# Side-chain changes in a minibinder against a DUF192 domain-containing protein

The target, a DUF192 domain-containing protein from Eubacteriales, is represented by this sequence: MKIIKVQRIITANTFLKRLRGYMFTEKPNIKEVLILEDCSSIHTFNMKFELDVLFLDEDDRVIKVLRGLKRRKIIPTVLDCVKVVEAASPLFSSVEPNECIRFEKND

The starting design is an 88-residue helical minibinder: MEEIRRALRIYQAMINIMYGEDPDVFLENFENDFDDEDEEILQEIIRFFRAIRNGDNGGDGDTKIEFFRLLIKISFQKLRDIIRNELQ

Co-folded model of the target and the binder:
């Protein structure tokens, strides 16, 4: 189990929040993750910064990690993925596939 | 079920806009259905649709028709994810 400590955790639990992701959003100035619940795909259209992305299965195990994902990409559905986590690069630079991940908010 | 119905309405509205419907009709159909954050997101998407339709290209190379197609595809993928989870 790898614990990643961040300053802010945002949960996208509606269709529109998941569709938006970080679209039209300025790069966070703190360590932040955006957790897309019930999600298996992503896009980077209209992004203002490069993304690190984790695709997690139901056990919070990393199926796929993408680092420095540039603008105007669509990543189609990842098999067995139930949750996607997005962050500004390079937050997930040390995360590897098959690691189990937990996020904890710093005080 | 409520989330699925709402997502389907949004998806259908996006398709209608792609085929020429006025985005303001979309806004009128969804009044009072959203929390404040979702309403803000909806307004951002609508402003983007209006800019594309009026020829105000955002200056980074996306074509109008290709972007509409991709946004519809992305919306369908997200809708499918919701439906899969709700039916379990």
């Amino acid at each position: 189990m790898k614990i990643i400590k961040v300053q802010r955790i945002i949960t996208a639990n509606t269709f529109l929040k998941r569709l938006r992701g970080y679209m039209f959003t300025e790069k966070p100035n703190i360590k932040e993750v955006l957790i897309l619940e019930d999600c298996s795909s992503i896009h980077t259209f209209n992004m203002k910064f490069e993304l690190d992305v984790l695709f997690l299965d139901e056990d919070d195990r990393v199926i796929k990690v993408l680092r420095g994902l540039k603008r105007r990409k669509i990543i189609p559905t990842v098999l067995d993925c139930v949750k996607v986590v997005e962050a500004a690069s390079p937050l997930f630079s040390s995360v590897e596939p098959n690691e189990c991940i937990r996020f904890e908010k710093n005080d | 079920m409520e989330e699925i119905r709402r997502a389907l309405r949004i998806y259908q509205a996006m398709i209608n806009i792609m085929y020429g419907e006025d985005p303001d009709v979309f806004l009128e159909n969804f009044e009072n259905d959203f929390d404040d954050e979702d309403e803000e997101i909806l307004q951002e998407i609508i402003r983007f649709f209006r800019a594309i339709r009026n020829g105000d290209n955002g200056g980074d190379g996306d074509t109008k028709i290709e972007f509409f197609r991709l946004l519809i595809k992305i919306s369908f993928q997200k809708l499918r994810d919701i439906i899969r989870n709700e039916l379990q």

The site has two parts. A short target helix presents hydrophobic F15, L16 and L19 among basic K17, R18 and R20. Neighbouring target loops supply M23, F24, the stretch from D38 to N46, and that from R71 to T77. At the start, binder helix 1 rests against target F15, L16 and L19, helix 3 brings acidic side chains to target K17 and R20, and helix 4 reaches both the target helix and the loops.

All structures here are predictions, and every binding outcome is computed from them rather than measured. Each trial mutates the working design, the best binder so far, and is compared with it.

## 1. E44I+F67L

Carrying E44I+F67L, the binder is predicted to bind less well than the starting design. Binder E44 forms a salt bridge with target R20, and binder F67 lies against target F45. The variant cannot be placed reliably, so its contacts are unknown. Depriving the arginine of a polar partner and removing an aromatic ring are both plausible costs.

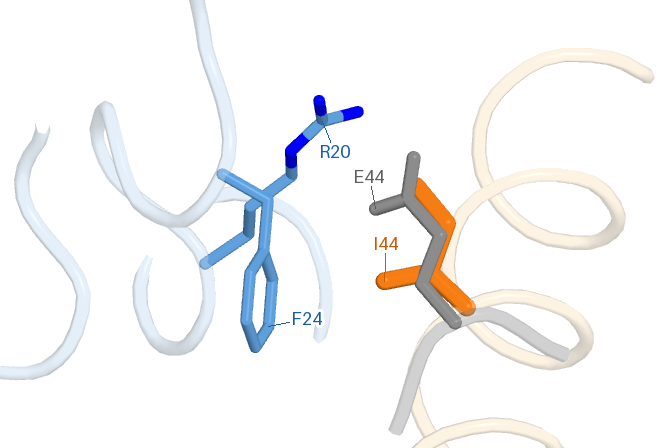
E44I near target R20 and F24, with the old side chain gray, the new one orange and target residues blue. Here and below, any dashes link polar atoms that lie close in one sampled model; the text follows the consensus of the predictions, so the two can differ.

## 2. F67Y+I74L

Introduced into the binder, F67Y+I74L leaves predicted affinity about the same. Y67 exchanges packing against target F45 for a hydrogen bond to target N46, while L74 keeps target H43 and I74 but loses L19. These changes may offset one another, and neither mutation is retained.

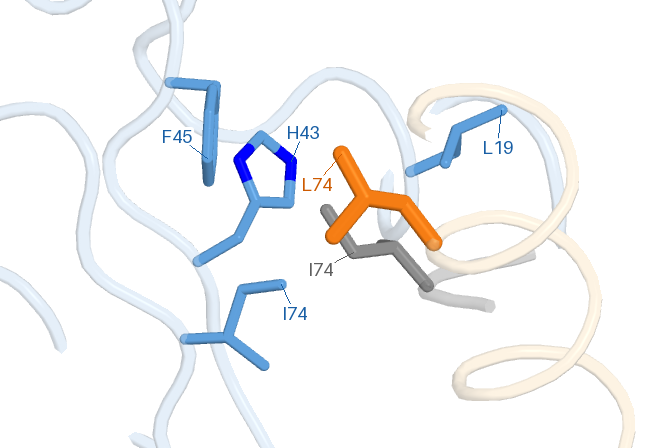
I74L among target L19, H43, F45 and I74.

## 3. F34L+I82P

Within the binder, the F34L+I82P change scarcely alters modelled affinity. L34 only grazes target L16, which the phenylalanine covered, and P82 gives up the isoleucine's contacts with target F15 and R18. The binder shifts, bringing its L71 to target H43 and its L79 to target F15, which may compensate. The starting design is kept.

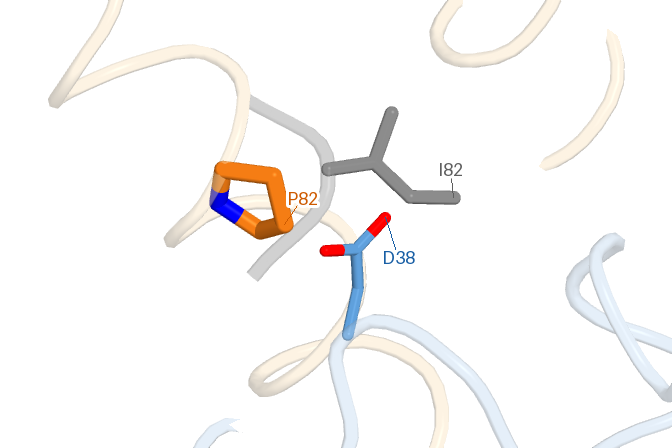
I82P near target D38, with the old binder laid onto the new pose.

## 4. D38N+E44Q

With D38N+E44Q, the binder is impaired in predicted binding. Binder D38 hydrogen-bonds to target T14 and pairs with target K17, while binder E44 pairs with target R20. The variant has no dependable pose. Amides preserve the size of these acids but remove their charge, suggesting weaker attraction to the basic target helix.

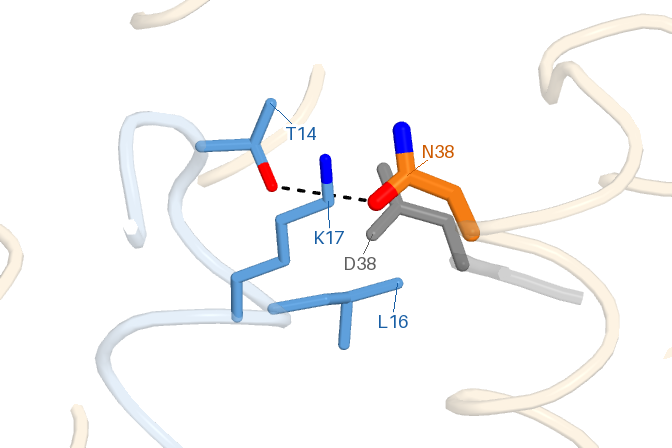
D38N beside target T14, L16 and K17.

## 5. F48W+L70E

Introducing F48W+L70E gives a greatly improved predicted affinity. W48 keeps the phenylalanine's contacts with target F24 and N46 and also reaches M23. E70 lies against target F45, as the leucine did, and adds target I74. Elsewhere, binder D62 gains a hydrogen bond to the target N46 backbone.

The broader indole may cover this loop surface more fully, while glutamate can still pack through its methylene groups. Their contributions cannot be separated, and both enter the working design.

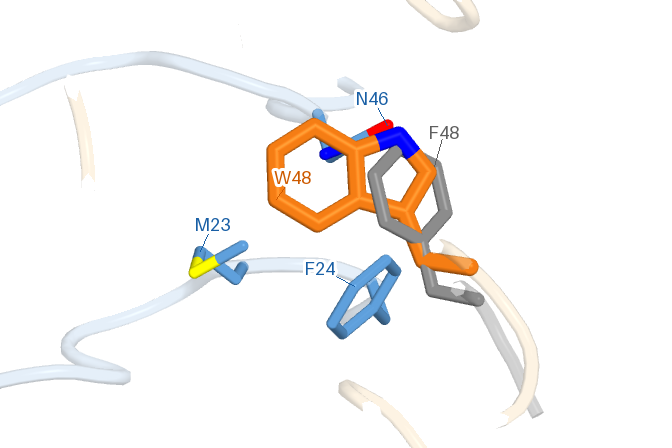
F48W beside target M23, F24 and N46.

## 6. A7S+D38W

The A7S+D38W change sharply decreases computed affinity. Binder A7 sits against target F15, and binder D38 engages target T14, L16 and K17. No trustworthy placement emerges for the variant. Tryptophan cannot keep the salt bridge and may crowd the site, while serine puts a hydroxyl at a nonpolar contact.

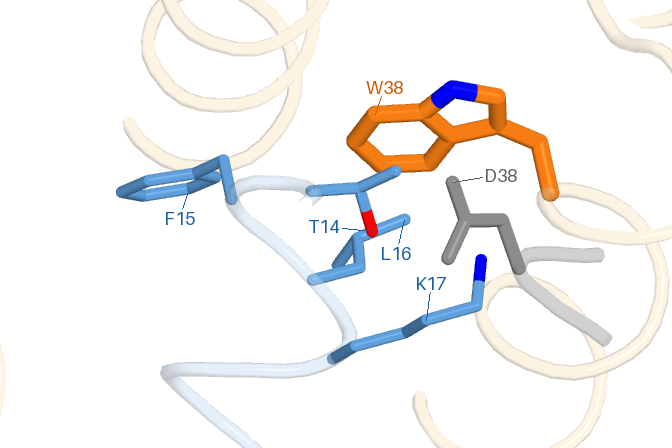
D38W near target T14, F15, L16 and K17, with the variant laid onto the earlier design's pose.

## 7. I41V+E70D

Carrying I41V+E70D, the binder is expected to bind far less well than the working design. Binder I41 touches target L16, K17 and R20, and binder E70 touches target F45 and I74. Each replacement is one carbon smaller, so lost reach is a possible cause, although the new pose is too uncertain to confirm it.

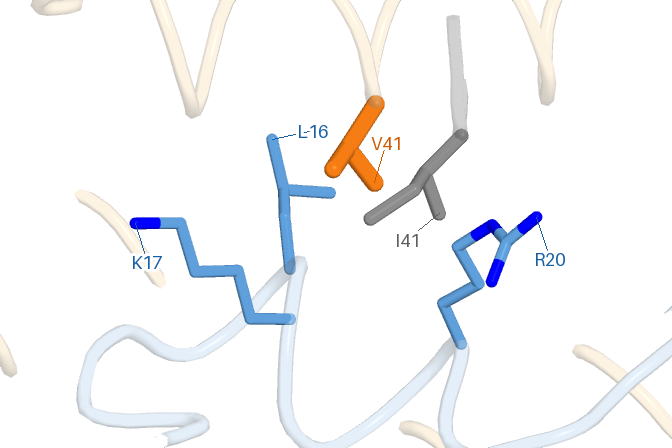
I41V beside target L16, K17 and R20.

## 8. L79F+I82A

Introduced together, L79F+I82A severely compromises predicted affinity. Position 79 only brushes target F15 with either residue. A82 retains a marginal contact with target R18, where isoleucine lay against both F15 and R18. Because proline at 82 was tolerated in trial 3, this loss alone is an incomplete explanation; the bulkier F79 may also disturb the binder's own packing.

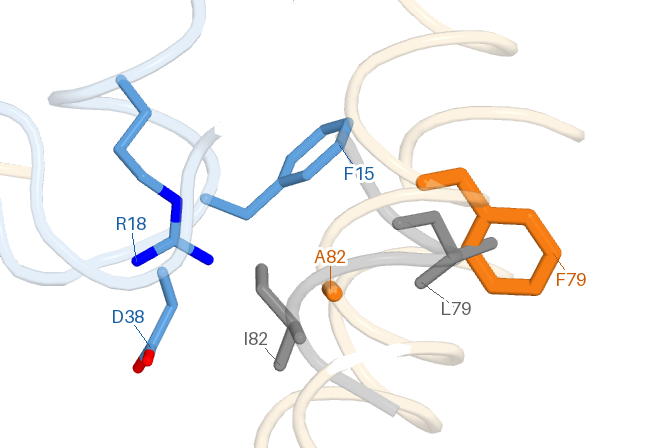
I82A and L79F near target F15, R18 and D38.

## 9. L71F+Q77L

Within the binder, L71F+Q77L increases predicted affinity. F71 preserves the leucine's contacts with target L19 and H43 and extends to M23. L77 gives up the glutamine's hydrogen bonding to target T77, stays against target P76 and adds S41. Fuller nonpolar packing plausibly outweighs the polar loss, though neither mutation is tested alone. Both join W48 and E70 in the working design.

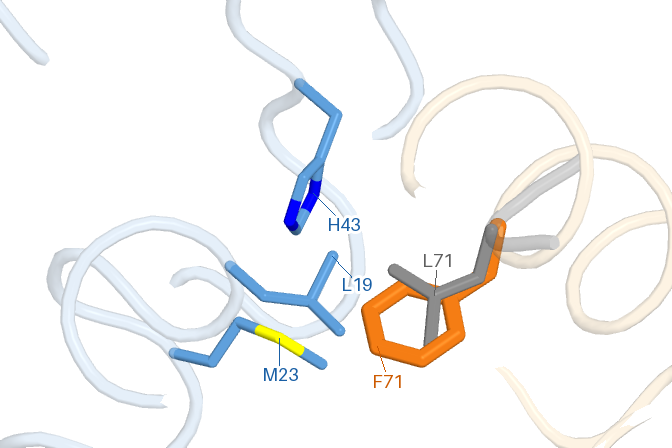
L71F among target L19, M23 and H43.

## 10. D35S+L77P

With D35S+L77P, modelled binding is greatly impaired. S35 loses the aspartate's salt bridge to target K17, and binder D38 loses its own, although binder E37 gains one. P77 leaves target P76 and hardly reaches S41. Proline lacks a backbone amide hydrogen, so it may also distort helix 4 here.

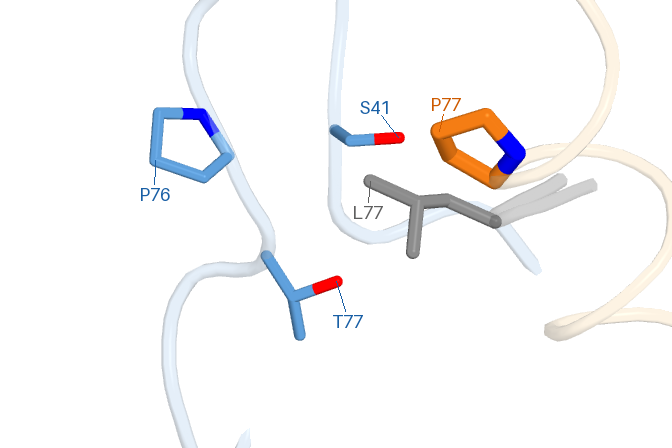
L77P beside target S41, P76 and T77.

## 11. L42A+F67I

Introducing L42A+F67I gives a lower predicted affinity. A42 no longer reaches target L16, whereas I67 keeps the phenylalanine's partners, target F45 and R72. Reduced burial of the target leucine is the more visible explanation, but a branched chain at 67 may also fit less well than a flat ring.

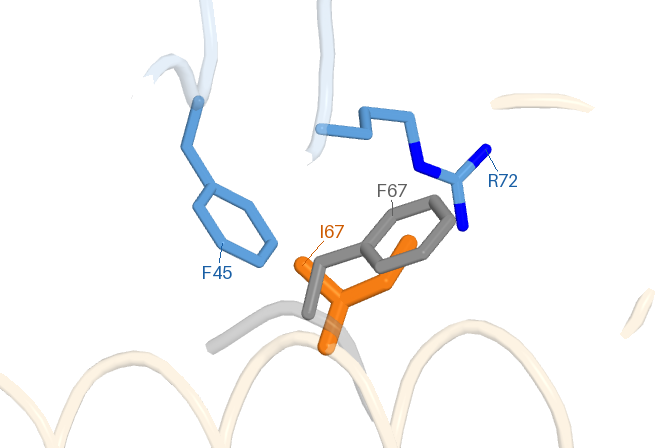
F67I beside target F45 and R72.

## 12. R84A+N85S

The R84A+N85S change does not appreciably alter computed affinity. A84 loses the arginine's glancing contact with target C81. S85 still touches target D38 but lacks the asparagine's hydrogen bond. These contacts near the binder's C-terminus appear to contribute little, and the working design stays as it is.

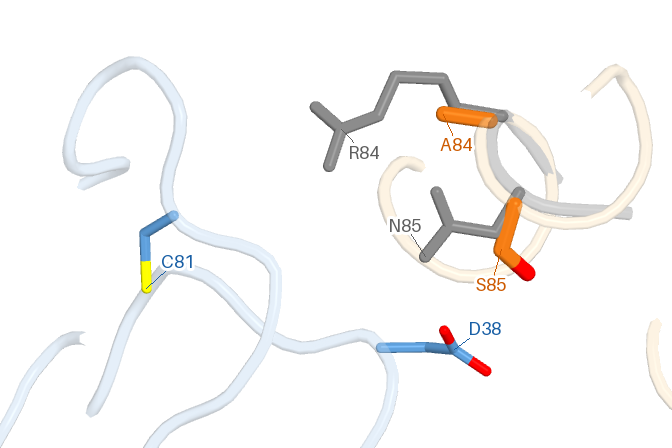
N85S and R84A near target D38 and C81.

## 13. E44R+F71P

Carrying E44R+F71P, the binder is predicted to bind much more weakly. Arginine puts a positive charge where E44 paired with target R20. Proline removes the aromatic ring that met target L19, M23 and H43, and may bend helix 4. Either could be responsible, and the variant yields no reliable complex to inspect.

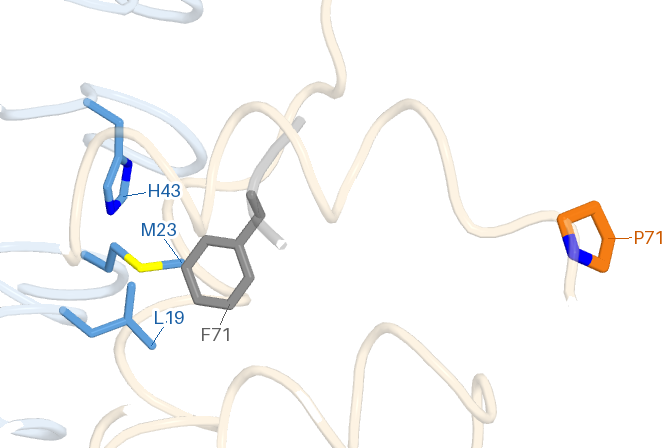
F71P near target L19, M23 and H43, with the variant laid onto the earlier design's pose.

## 14. D38E+F71R

Introduced into the binder, D38E+F71R heavily compromises expected affinity. The new contacts are unresolved. Glutamate keeps the charge of binder D38, but its extra length may misalign it with target T14 and K17. Arginine would place a charge where F71 meets hydrophobic target L19 and M23, probably at a high desolvation cost.

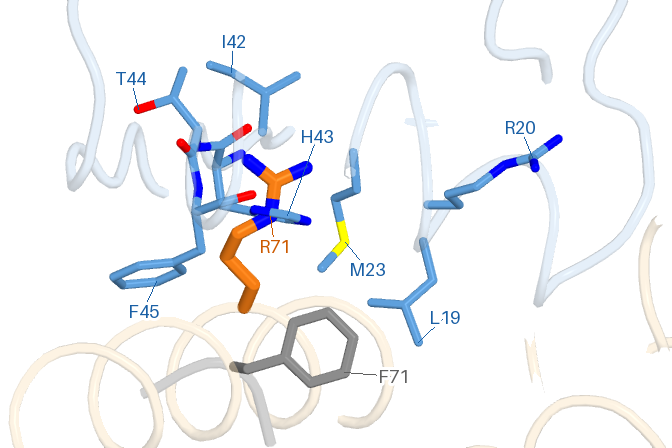
F71R with target L19, M23, H43 and their neighbours, the variant laid onto the earlier design's pose.

## 15. E44Q+D62E

Within the binder, E44Q+D62E leaves predicted affinity essentially unaltered. Q44 replaces the salt bridge to target R20 with a hydrogen bond and remains against target F24. E62 preserves the aspartate's salt bridges to target R71 and R72 and its hydrogen bond to the target N46 backbone.

Neither mutation is retained. A neutral polar residue nevertheless seems adequate at 44, which points to D38N as the likelier cause in trial 4, albeit on a different background.

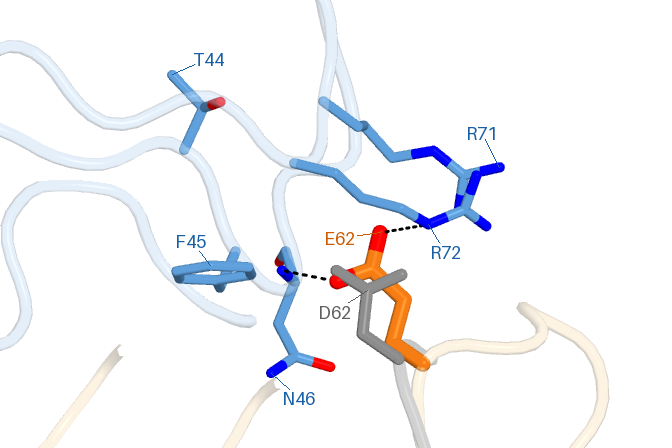
D62E among target T44, F45, N46, R71 and R72.

## 16. D38Q+I41V

With D38Q+I41V, the binder is impaired in computed binding. Q38 still touches target L16 but loses the hydrogen bond to T14 and the salt bridge to K17. V41 keeps target L16 and R20 but leaves K17, and binder D35 also disengages from that lysine. A new salt bridge to it from binder E37 apparently does not make up the difference.

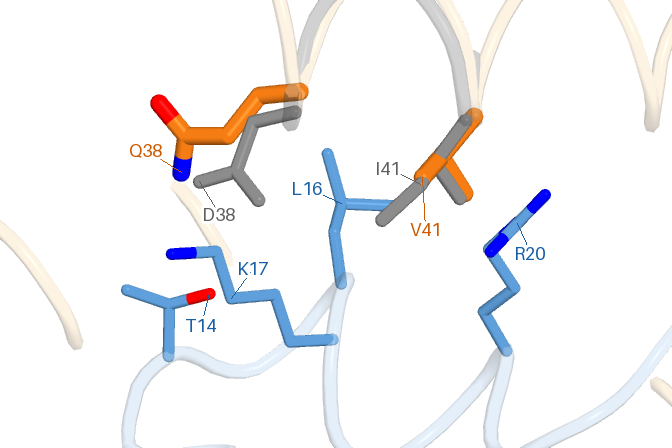
D38Q and I41V beside target T14, L16, K17 and R20.

## 17. E3M+I82M

Introducing E3M+I82M roughly conserves modelled affinity. M3 loses the glutamate's hydrogen bond to the target F15 backbone and only skims target N13 and T14. M82 keeps target F15 but loses R18. Both lost contacts seem dispensable, and the working design is unchanged.

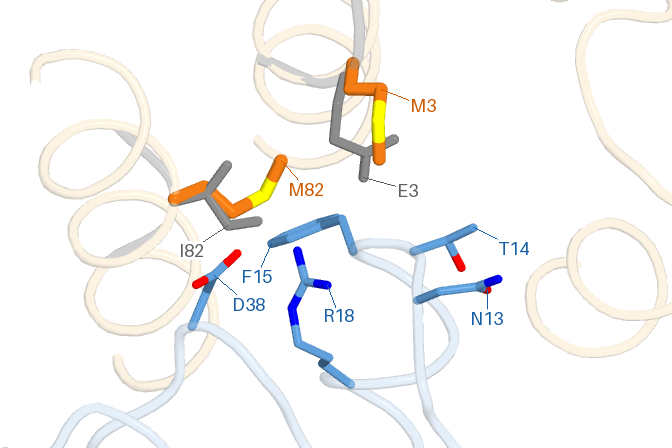
I82M and E3M near target N13, T14, F15, R18 and D38.

## 18. E37I+K78L

The E37I+K78L change greatly decreases predicted affinity. Binder E37 touches target K17 and pairs with target R20. Binder K78 lies along target R18 and L19 and hydrogen-bonds to the backbone of target R18 and S41. Hydrocarbon side chains cannot supply these polar interactions, a plausible cause, although the variant cannot be positioned with confidence.

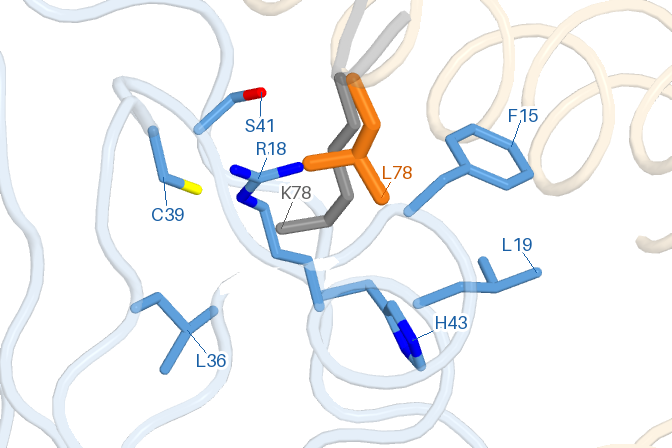
K78L among target R18, L19, S41 and nearby residues.

## 19. F67L+F71Y

Carrying F67L+F71Y, the binder is predicted to bind far less well. L67 keeps target F45 but loses R72. Y71 retains target M23 but loses L19 and H43, and binder W48 and D62 lose contacts with target M23 and N46, respectively. The added hydroxyl may be hard to accommodate, although F67L also accompanied a decline in trial 1.

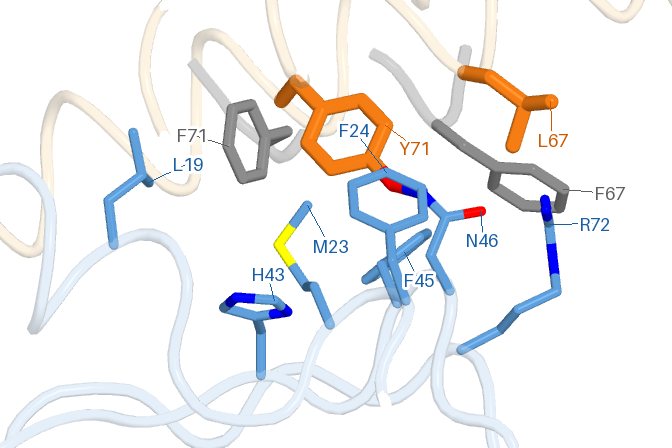
F71Y and F67L with target L19, M23, F24, H43, F45, N46 and R72.

## The resulting design

The best design overall comes from trial 9, carries F48W+L70E+L71F+Q77L, and has a confidently modelled interface with far better predicted binding than the start.

Its sequence is: MEEIRRALRIYQAMINIMYGEDPDVFLENFENDFDDEDEEILQEIIRWFRAIRNGDNGGDGDTKIEFFREFIKISFLKLRDIIRNELQ

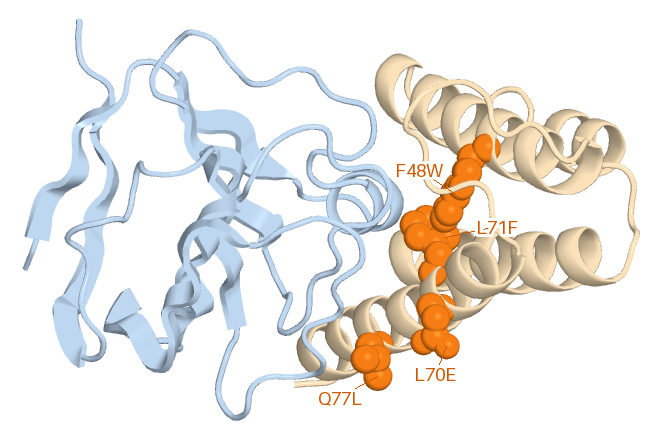
The whole final complex, with the target pale blue, the binder pale orange and side chains that differ from the start as orange spheres.

## What the target asks of a binder

The predictions favor large aromatic side chains around target M23: tryptophan at binder position 48, which also meets target F24 and N46, and phenylalanine at 71, which also meets target L19 and H43. Binder F67, E70 and L77 extend the packing over the target loops, while binder I41 and L42 cover target L16. Since all mutations come in pairs, these individual preferences remain inferences.

Among polar residues, the predictions favor aspartate at binder position 38, facing target T14 and K17, with binder D35 and E37 nearby and binder K78 reaching the target backbone. Binder position 44 accepts glutamate or glutamine opposite target R20, and 62 accepts either acid opposite target R71 and R72. Binder positions 3, 84 and 85 appear permissive, and 82 gives mixed results.

The predictions disfavor variants that replace binder D38, shorten 41, 42 or 70, make 67 aliphatic, or put hydrocarbon side chains at 37, 44 or 78. They also count against arginine at 44 or 71, tyrosine at 71, and proline at 71 or 77.